Researcher: The target is a protein-disulfide reductase from Rhabditida.

Target sequence: MSGLFADIGLKRNGSDALVNGGEALKGKQVALYFSASWCGPCKQFTPVLKDFYEEAAELGVEIVFVSFDRSEGDLTKYLAADHGEWLYIPFGSDHIQKLAAKFEVNGIPALVVIKENGDVITKEGRSDISSKPPKAVVSGWKSA

Starting nanobody, numbered sequentially along the chain: EVQLVESGGGLVQAGGSLRLSCVASGIDIKRAFLAWYRQPPGNERDWVATIIGDVTDIADSVKGRFTVSRDNAKNTLYLQMNSLEPEDTATYYCWDEFRKIWGQGTLVTVSS

In silico complex, binder last:
């Protein structure tokens, strides 16, 4: 696990427990999902990502949702309605904007796939998931 | 240095229209995560509109009356305000979410 998440607290959708990001993501193929409940295209893509995650999680993929929602209520409602049981950055965390800036996110939905050290494998993870079966997608990310 | 400068505020009659501008310097507006906020007299700043890439969101209280847009060639964010009401009276601010930078604000007064 890279140092990128060493000081970042994460929560898993469906749990109130705050976990250490470095420990939770250790050994995982990580994809950062930038999204918001007010974003129409995001609402369309999130179920597609959820279906992918059902198989991809068994292949060692973990998703970290980075929300641009403006209230904790909106974040919580979005998580409950549309998201898989992946990790997310808690509402109000300074890490939300820091990660968005670090990865130069200039539109949503965005799925940024990173290496253990935090280097970008691809910013086109959304396209990958939409065009290939899950095993092929994950194999491509791991071999990069 | 990044700066956001609002303009276009003024006095307008209820039912009227006004277009606010936020000119950005030091950043490329097409790659920015921007918003409009407003602060009514004696109150906290309230979110009005957001734009990132091609995705926008508008506060329920002004949906159907206000629209947000940008002109990348002029590096300018716009807020089009139609069917203005006295409750829309506020100082309007441009906000860059990633850089945590406010503009100076522009005052809109809607008379009844």
């Amino acid at each position: 696990m890279s140092g990128l998440f060493a000081d970042i607290g994460l929560k898993r959708n469906g749990s109130d427990a705050l976990v250490n990001g470095g420990e939770a993501l250790k050994g995982k193929q990580v994809a950062l999902y930038f999204s918001a409940s007010w974003c129409g295209p995001c609402k369309q893509f999130t179920p597609v990502l959820k279906d992918f995650y059902e198989e991809a999680a068994e292949l060692g993929v973990e998703i970290v949702f980075v929300s641009f929602d403006r209230s904790e209520g909106d974040l919580t409602k979005y998580l409950a309605a549309d998201h898989g049981e992946w990790l997310y950055i808690p509402f109000g965390s300074d890490h939300i904007q820091k990660l968005a800036a670090k990865f130069e996110v200039n539109g949503i939905p965005a799925l940024v796939v990173i290496k253990e050290n935090g280097d970008v494998i691809t910013k086109e993870g959304r396209s990958d998931i939409s065009s290939k079966p899950p095993k092929a997608v994950v194999s491509g990310w791991k071999s990069a | 240095e990044v700066q956001l400068v609002e303009s276009g505020g003024g006095l307008v009659q209820a039912g009227g229209s006004l277009r606010l501008s936020c000119v950005a310097s030091g950043i490329d507006i097409k790659r920015a995560f921007l918003a409009w906020y407003r602060q009514p007299p004696g109150n906290e700043r309230d979110w009005v509109a957001t734009i990132i890439g091609d995705v926008t969101d508008i506060a329920d209280s002004v949906k159907g009356r206000f629209t947000v847009s940008r002109d990348n060639a002029k590096n300018t964010l716009y807020l089009q305000m139609n069917s203005l009401e006295p409750e829309d009276t506020a100082t309007y601010y441009c906000w860059d979410e990633f850089r945590k930078i406010w503009g100076q604000g522009t005052l809109v007064t809607v008379s009844s």

Modeller: Each change is judged by how a structure prediction model rates the interface, so structures and outcomes are computed, not measured.

Researcher: The first variant has tyrosine in place of Phe33 in the nanobody's CDR1 and isoleucine in place of Val55 in CDR2. How does it fare?

Modeller: It is predicted to bind worse than the starting design. Tyr33 keeps the contact with the target's Phe68, hydrogen-bonds to its backbone and reaches Trp38. Ile55 adds the target's Ile108 to valine's partners, Trp38, Cys39 and Pro41. Nearby, the binder's Ile52 trades Asn106 for Trp38. These mostly added contacts don't explain the setback, and both changes are dropped.

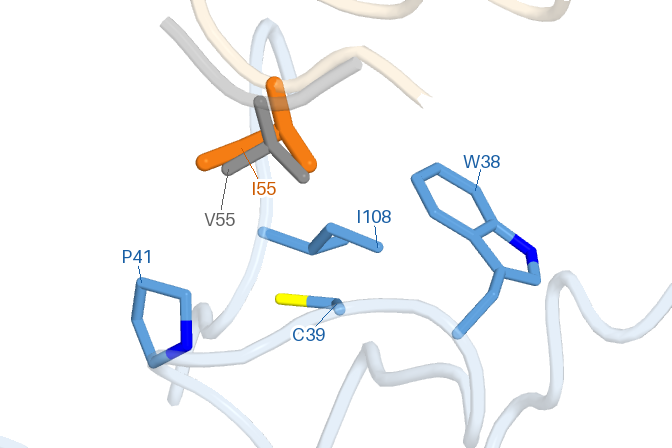
Isoleucine in place of Val55, with the old side chain gray, the new one orange, and target Trp38, Cys39, Pro41 and Ile108 blue. Each close-up shows one of several predicted models, with close polar atoms joined by dashes; a bond that most other predictions lack is treated as absent in the text.

Researcher: What about leucine in place of both Ile52 and Gly53 in CDR2?

Modeller: The pair is predicted to impair binding. Ile52 lies against the target's Phe68 and the loop from Asn106 to Ile108, whereas Leu52 meets Trp38 and Phe68. Leu53 rests on Val105 through Gly107 but lacks glycine's backbone hydrogen bond to Asn106. Despite new contacts from CDR1, the reshaped loop may fit less closely, and the starting design stays.

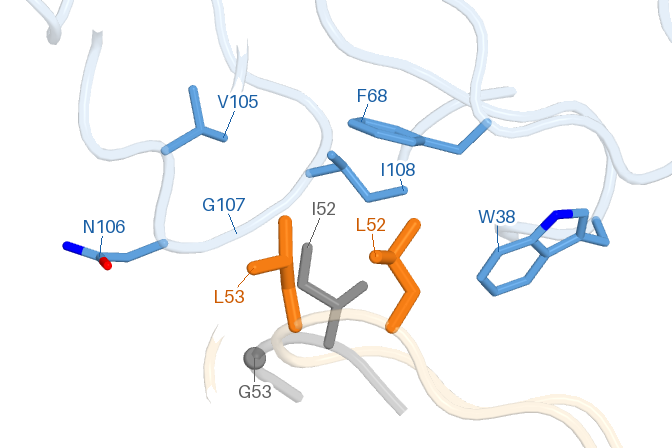
Leucine in place of Ile52 and Gly53, with target Trp38, Phe68 and Val105 through Ile108.

Researcher: And leucine in place of Phe33, alone?

Modeller: That is predicted to be beneficial, and it becomes the best design so far. Leucine touches the target's Phe68 just as phenylalanine does, while the binder's Gly53 loses its hydrogen bond to Asn106. The contacts show no obvious gain, but a smaller nonpolar side chain may sit more comfortably here than a ring.

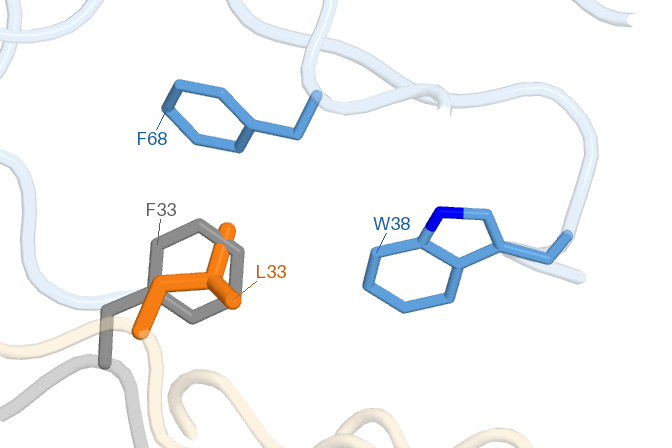
Leucine in place of Phe33, beside target Trp38 and Phe68.

Researcher: Keeping Leu33, what happens with serine in place of Asp57 in CDR2 and of Arg99 in CDR3?

Modeller: The predicted effect is strongly negative. Ser57 still touches the target's Trp38 but cannot replace aspartate's salt bridge to Arg70. Position 99 has no consistent target contact with either residue. The lost charge pair is the likelier cause, though the changes come together.

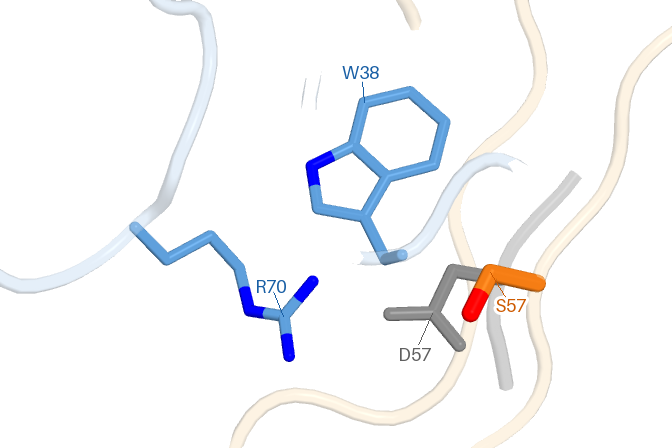
Serine in place of Asp57, near target Trp38 and Arg70.

Researcher: Next is aspartate in place of Leu33, with threonine in place of Val55.

Modeller: This variant is far less likely to bind, by the model, which finds no reliable placement for it. In the best design so far, Leu33 covers the target's Phe68, and Val55 meets Trp38, Cys39 and Pro41. Bringing a charge and a hydroxyl to these nonpolar surfaces probably costs favorable interactions with water for little return.

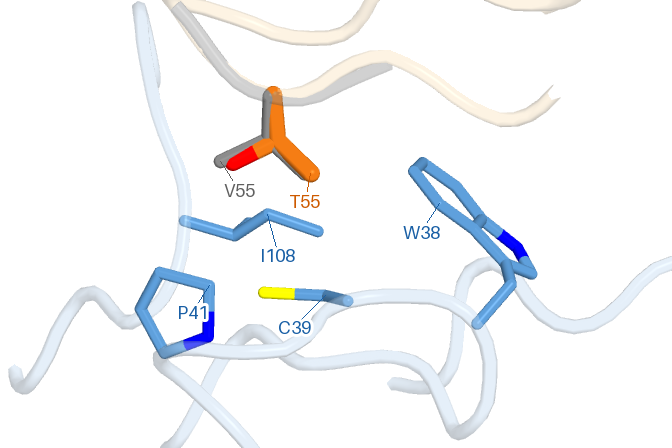
Threonine in place of Val55, laid onto the earlier design's pose, with target Trp38, Cys39, Pro41 and Ile108.

Researcher: How about histidine in place of Lys30 in CDR1, and arginine in place of Asp57?

Modeller: It is predicted to bind much worse, and its position on the target is uncertain. Lys30 only grazes the target's Asn106, while Asp57 pairs with Arg70. An arginine there would face another positive charge, which makes it the more plausible culprit.

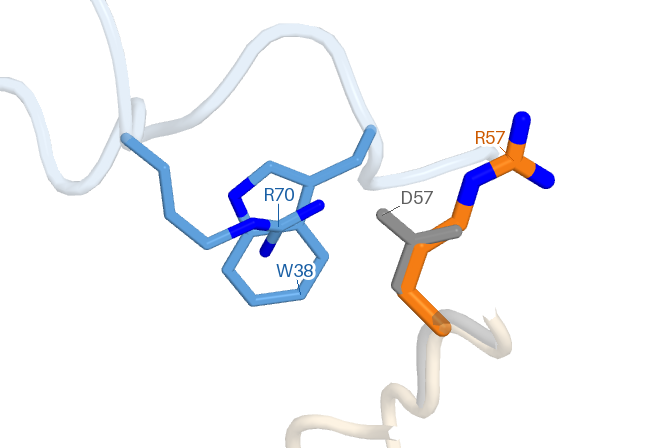
Arginine in place of Asp57, laid onto the earlier design's pose, near target Trp38 and Arg70.

Researcher: Take serine in place of Asp28 and lysine in place of Arg31 in CDR1, plus leucine in place of Phe98 in CDR3.

Modeller: Together they are predicted to be highly deleterious, leaving no trustworthy complex. Beforehand, Asp28 has no regular partner, Arg31 leans on the target's Asn106, and Phe98 lies against Phe68 and Ala100. Leucine may fill that last site less well than a flat ring, but the three effects can't be separated.

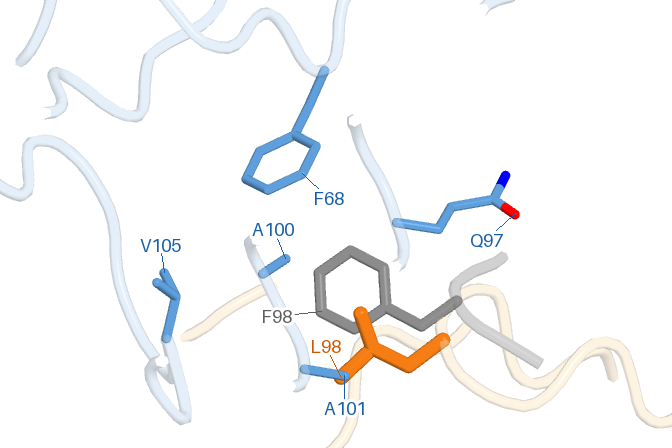
Leucine in place of Phe98, with target Phe68, Gln97, Ala100, Ala101 and Val105.

Researcher: What does tryptophan in place of Ile52 do, alongside serine in place of Asp57?

Modeller: The predicted effect is large and negative, with no dependable binding position. Ile52 sits among the target's Trp38, Phe68, Gly107 and Ile108, where tryptophan may be too bulky. Serine also removes the charge that pairs with Arg70, so either change could be responsible.

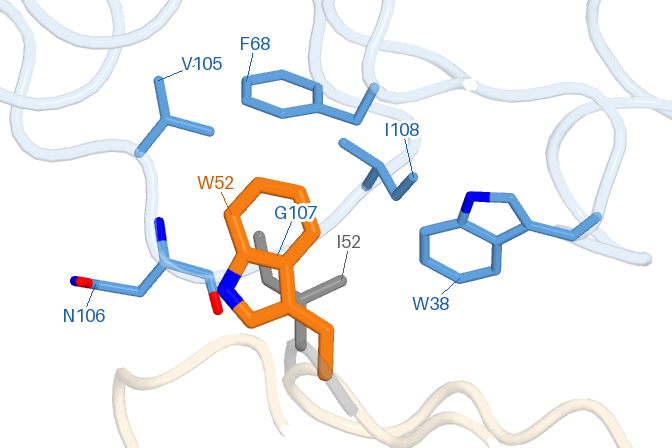
Tryptophan in place of Ile52, among target Trp38, Phe68 and Val105 through Ile108.

Researcher: Now serine in place of Lys30, lysine in place of Arg31 and tyrosine in place of Phe98.

Modeller: This combination is predicted to improve binding, and all three changes carry forward. Tyr98 keeps the target's Phe68 and Ala100, adds Ala101 and Val105, and hydrogen-bonds to the Val105 backbone. Ser30 stays marginal, and Lys31 only brushes Glu104 through Asn106. The binder's Gly53 regains its hydrogen bond to Asn106, while Val55 loses Pro41. Closer seating of the ring could explain the gain, though no change is isolated.

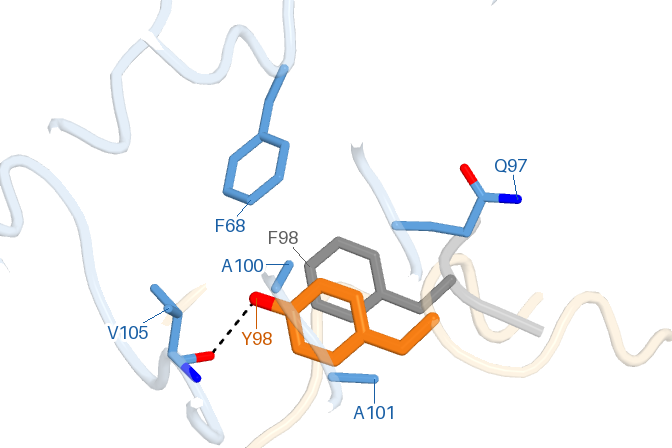
Tyrosine in place of Phe98, with target Phe68, Gln97, Ala100, Ala101 and Val105.

Researcher: From there, what of asparagine in place of Ser30 and arginine in place of Tyr98?

Modeller: Binding becomes far less likely, by the model, and the nanobody has no convincing placement. Ser30 hardly reaches the target's Asn106, so there is little contact to lose. Arg98 would replace a ring with a flexible, charged chain among the nonpolar Phe68, Ala100, Ala101 and Val105, a likely mismatch.

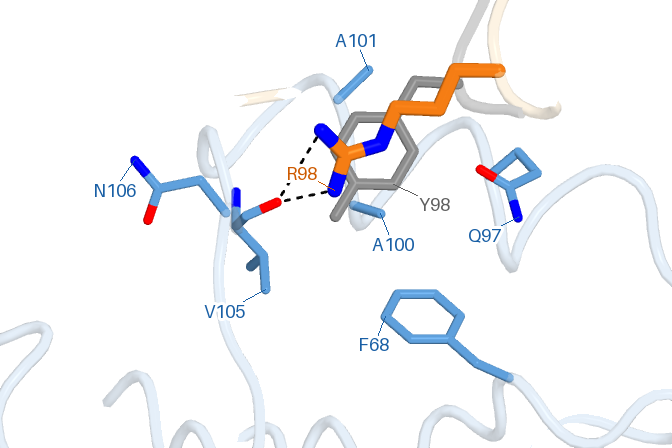
Arginine in place of Tyr98, with target Phe68, Gln97, Ala100, Ala101, Val105 and Asn106.

Researcher: Suppose arginine in place of Tyr98 comes with glutamine in place of Thr50 and tyrosine in place of Asp57, both in CDR2.

Modeller: That is predicted to impair binding severely, again without a credible complex. Thr50 and Asp57 both rest on the target's Trp38, and larger residues might crowd it. The variant also gives up the charge facing Arg70 and the ring at 98, so there are several possible causes.

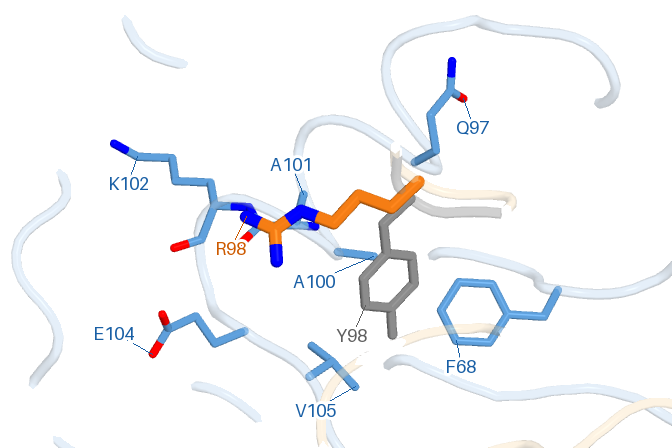
Arginine in place of Tyr98, laid onto the earlier design's pose, with target residues including Phe68, Ala100, Ala101 and Val105.

Researcher: And asparagine in place of Asp57, with lysine in place of Tyr98?

Modeller: The variant is predicted to bind far worse, and where it would sit is unclear. Asparagine has roughly aspartate's shape but no charge to offer the target's Arg70. Lysine brings a charge to the nonpolar patch around Phe68 and Val105 that tyrosine covers. Both probably hurt.

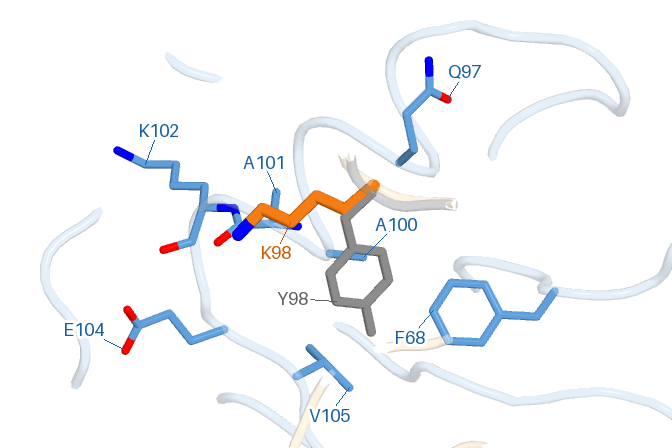
Lysine in place of Tyr98, laid onto the earlier design's pose, with target residues including Phe68, Ala100, Ala101 and Val105.

Researcher: What about just isoleucine in place of Glu97 in CDR3?

Modeller: It is predicted to be strongly deleterious. Both residues merely skim the target's Gln97, so the direct contact doesn't explain it. However, the binder's neighboring Tyr98 loses Phe68, and Ile52 swaps Asn106 for Trp38. Glutamate may help hold CDR3 in a shape that presents the ring well.

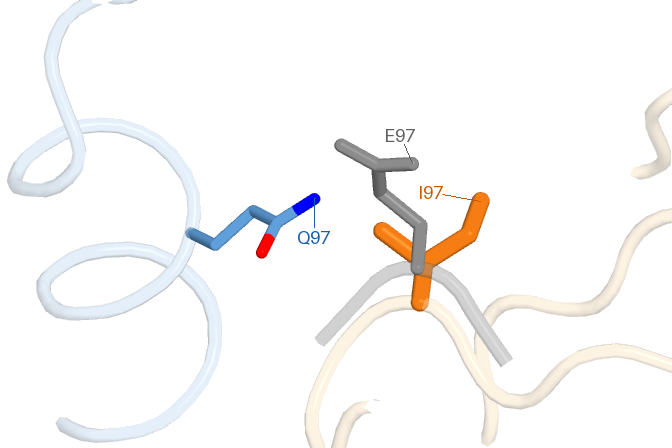
Isoleucine in place of Glu97, near target Gln97.

Researcher: Consider threonine in place of Ala32 in CDR1, with phenylalanine in place of Tyr98.

Modeller: The predicted effect is positive, making this the best design so far. Phe98 keeps the target's Phe68, Ala100, Ala101 and Val105 without tyrosine's hydrogen bond, so that bond appears dispensable. Thr32, like alanine, only grazes Val105. Elsewhere, the binder's Leu33 reaches Trp38, Val55 recovers Pro41, and Glu97 hydrogen-bonds to the target's Gln97. The whole interface may settle better, though neither change can take the credit alone.

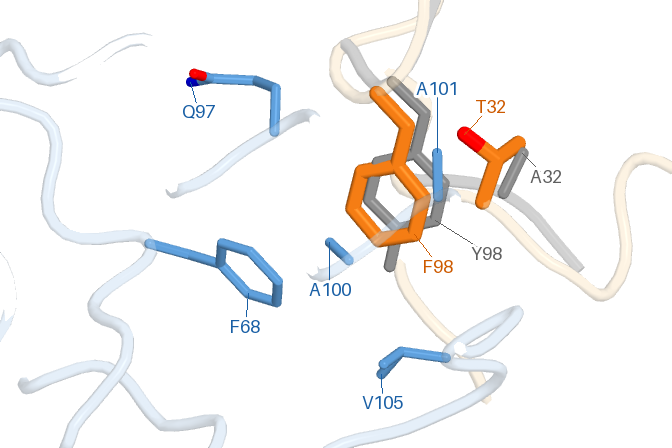
Phenylalanine in place of Tyr98 and threonine in place of Ala32, with target Phe68, Gln97, Ala100, Ala101 and Val105.

Researcher: On that design, how do phenylalanine in place of Ser30 and valine in place of Thr32 fare?

Modeller: They make it much less likely to bind, by the model. Phe30 touches the target's Asn106 as faintly as serine does, and Val32 loses the light contact with Val105. The binder's Lys31 gives up a salt bridge it has with Glu104 in the best design so far, and Leu33 leaves Trp38. The two nonpolar residues may shift CDR1 while burying little new surface.

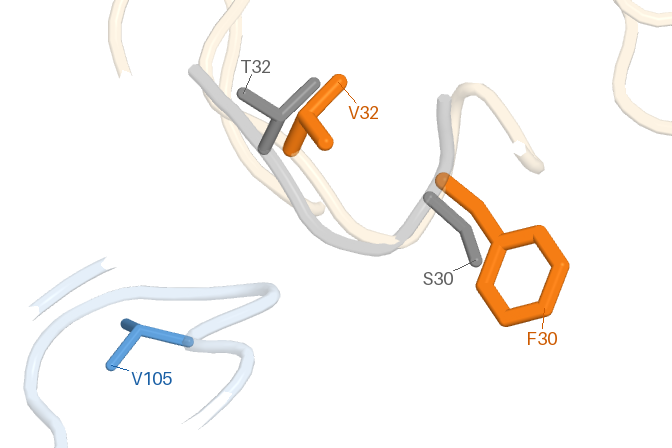
Phenylalanine in place of Ser30 and valine in place of Thr32, with target Val105.

Researcher: What about arginine in place of Ser30, and aspartate in place of Thr56 in CDR2?

Modeller: These are predicted to be neutral, so the best design so far stays. Before and after, position 30 just brushes the target's Asn106 and position 56 its Trp38. Such peripheral charges can probably remain in water. The binder's Leu33 loses Trp38 here too, which suggests that contact isn't essential.

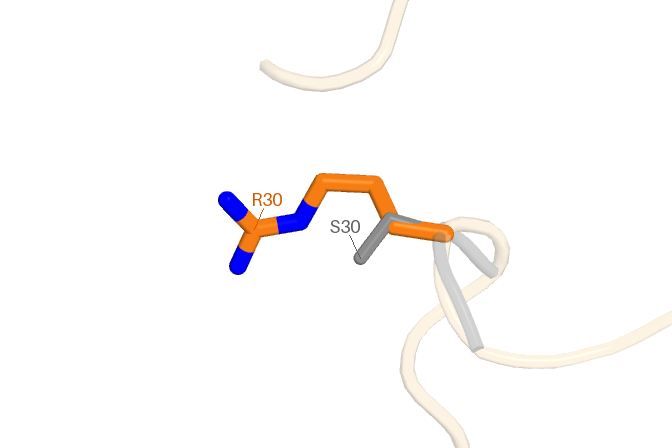
Arginine in place of Ser30, with no target residue close enough to be drawn.

Researcher: Then arginine in place of Ser30, asparagine in place of Lys31 and tyrosine in place of Gly53?

Modeller: This set is predicted to impair binding greatly, and no reliable complex emerges. Arg30 is tolerated in the previous variant, which points toward the other changes. Asn31 cannot form lysine's salt bridge with the target's Glu104. Gly53 lies beside Asn106 and Gly107, where a large ring may not fit.

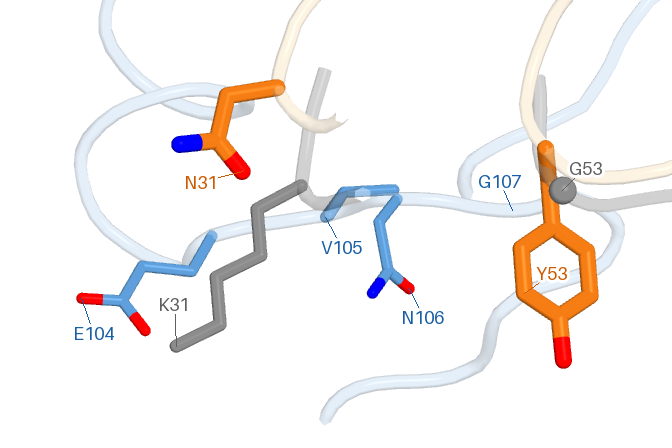
Tyrosine in place of Gly53 and asparagine in place of Lys31, with target Glu104 through Gly107.

Researcher: And asparagine in place of Lys31 by itself?

Modeller: It is predicted to bind about as well as the best design so far, which keeps its lysine. Asn31 still touches the target's Glu104, and losing the salt bridge seems to cost little. That leaves Tyr53 as the main suspect in the previous variant.

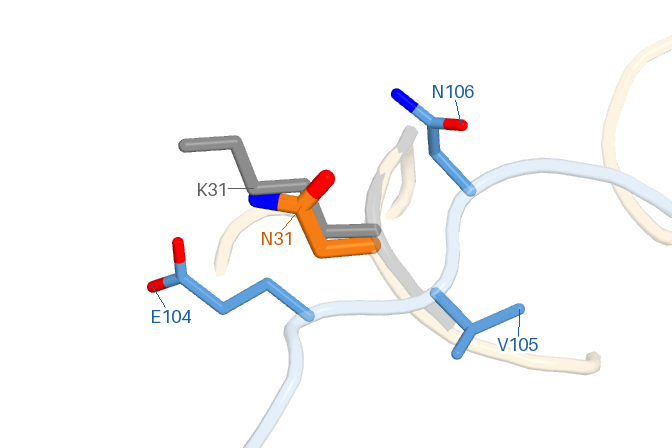
Asparagine in place of Lys31, near target Glu104, Val105 and Asn106.

Researcher: Which design is best overall?

Modeller: The one with serine in place of Lys30, lysine in place of Arg31, threonine in place of Ala32 and leucine in place of Phe33. It is predicted to bind far better than the start, with a confidently modelled interface.

Final sequence: EVQLVESGGGLVQAGGSLRLSCVASGIDISKTLLAWYRQPPGNERDWVATIIGDVTDIADSVKGRFTVSRDNAKNTLYLQMNSLEPEDTATYYCWDEFRKIWGQGTLVTVSS

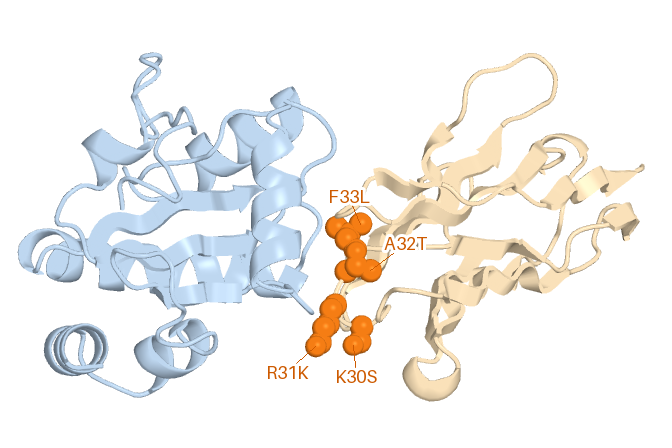
The final complex, with the target pale blue, the binder pale orange and side chains that differ from the start as orange spheres.

Researcher: What does this target want from a binder?

Modeller: The predictions favor close nonpolar coverage of the target's Trp38 and Phe68, with polar partners around it. On the binder, that means leucine at 33, isoleucine at 52, valine at 55, and phenylalanine or tyrosine at 98, which also reaches the target's Ala100, Ala101 and Val105. The binder's Thr50 adds to the cover on Trp38.

They also favor keeping the binder's Asp57 opposite the target's Arg70, which framework Trp47 touches as well. Every variant replacing Asp57 is predicted to bind much worse, although each carries other changes. The binder's Glu97 matters even when changed alone. Its Lys100 pairs with the target's Asp94 but is never varied. Positions 30, 31 and 56 accept some polar alternatives.

The predictions argue against charge at 33 or 98, extra bulk at 52 or 53, and the nonpolar replacements tried at 30, 32 and 97, mostly on the evidence of combined changes. They favor a good fit over simply adding contacts or hydrogen bonds.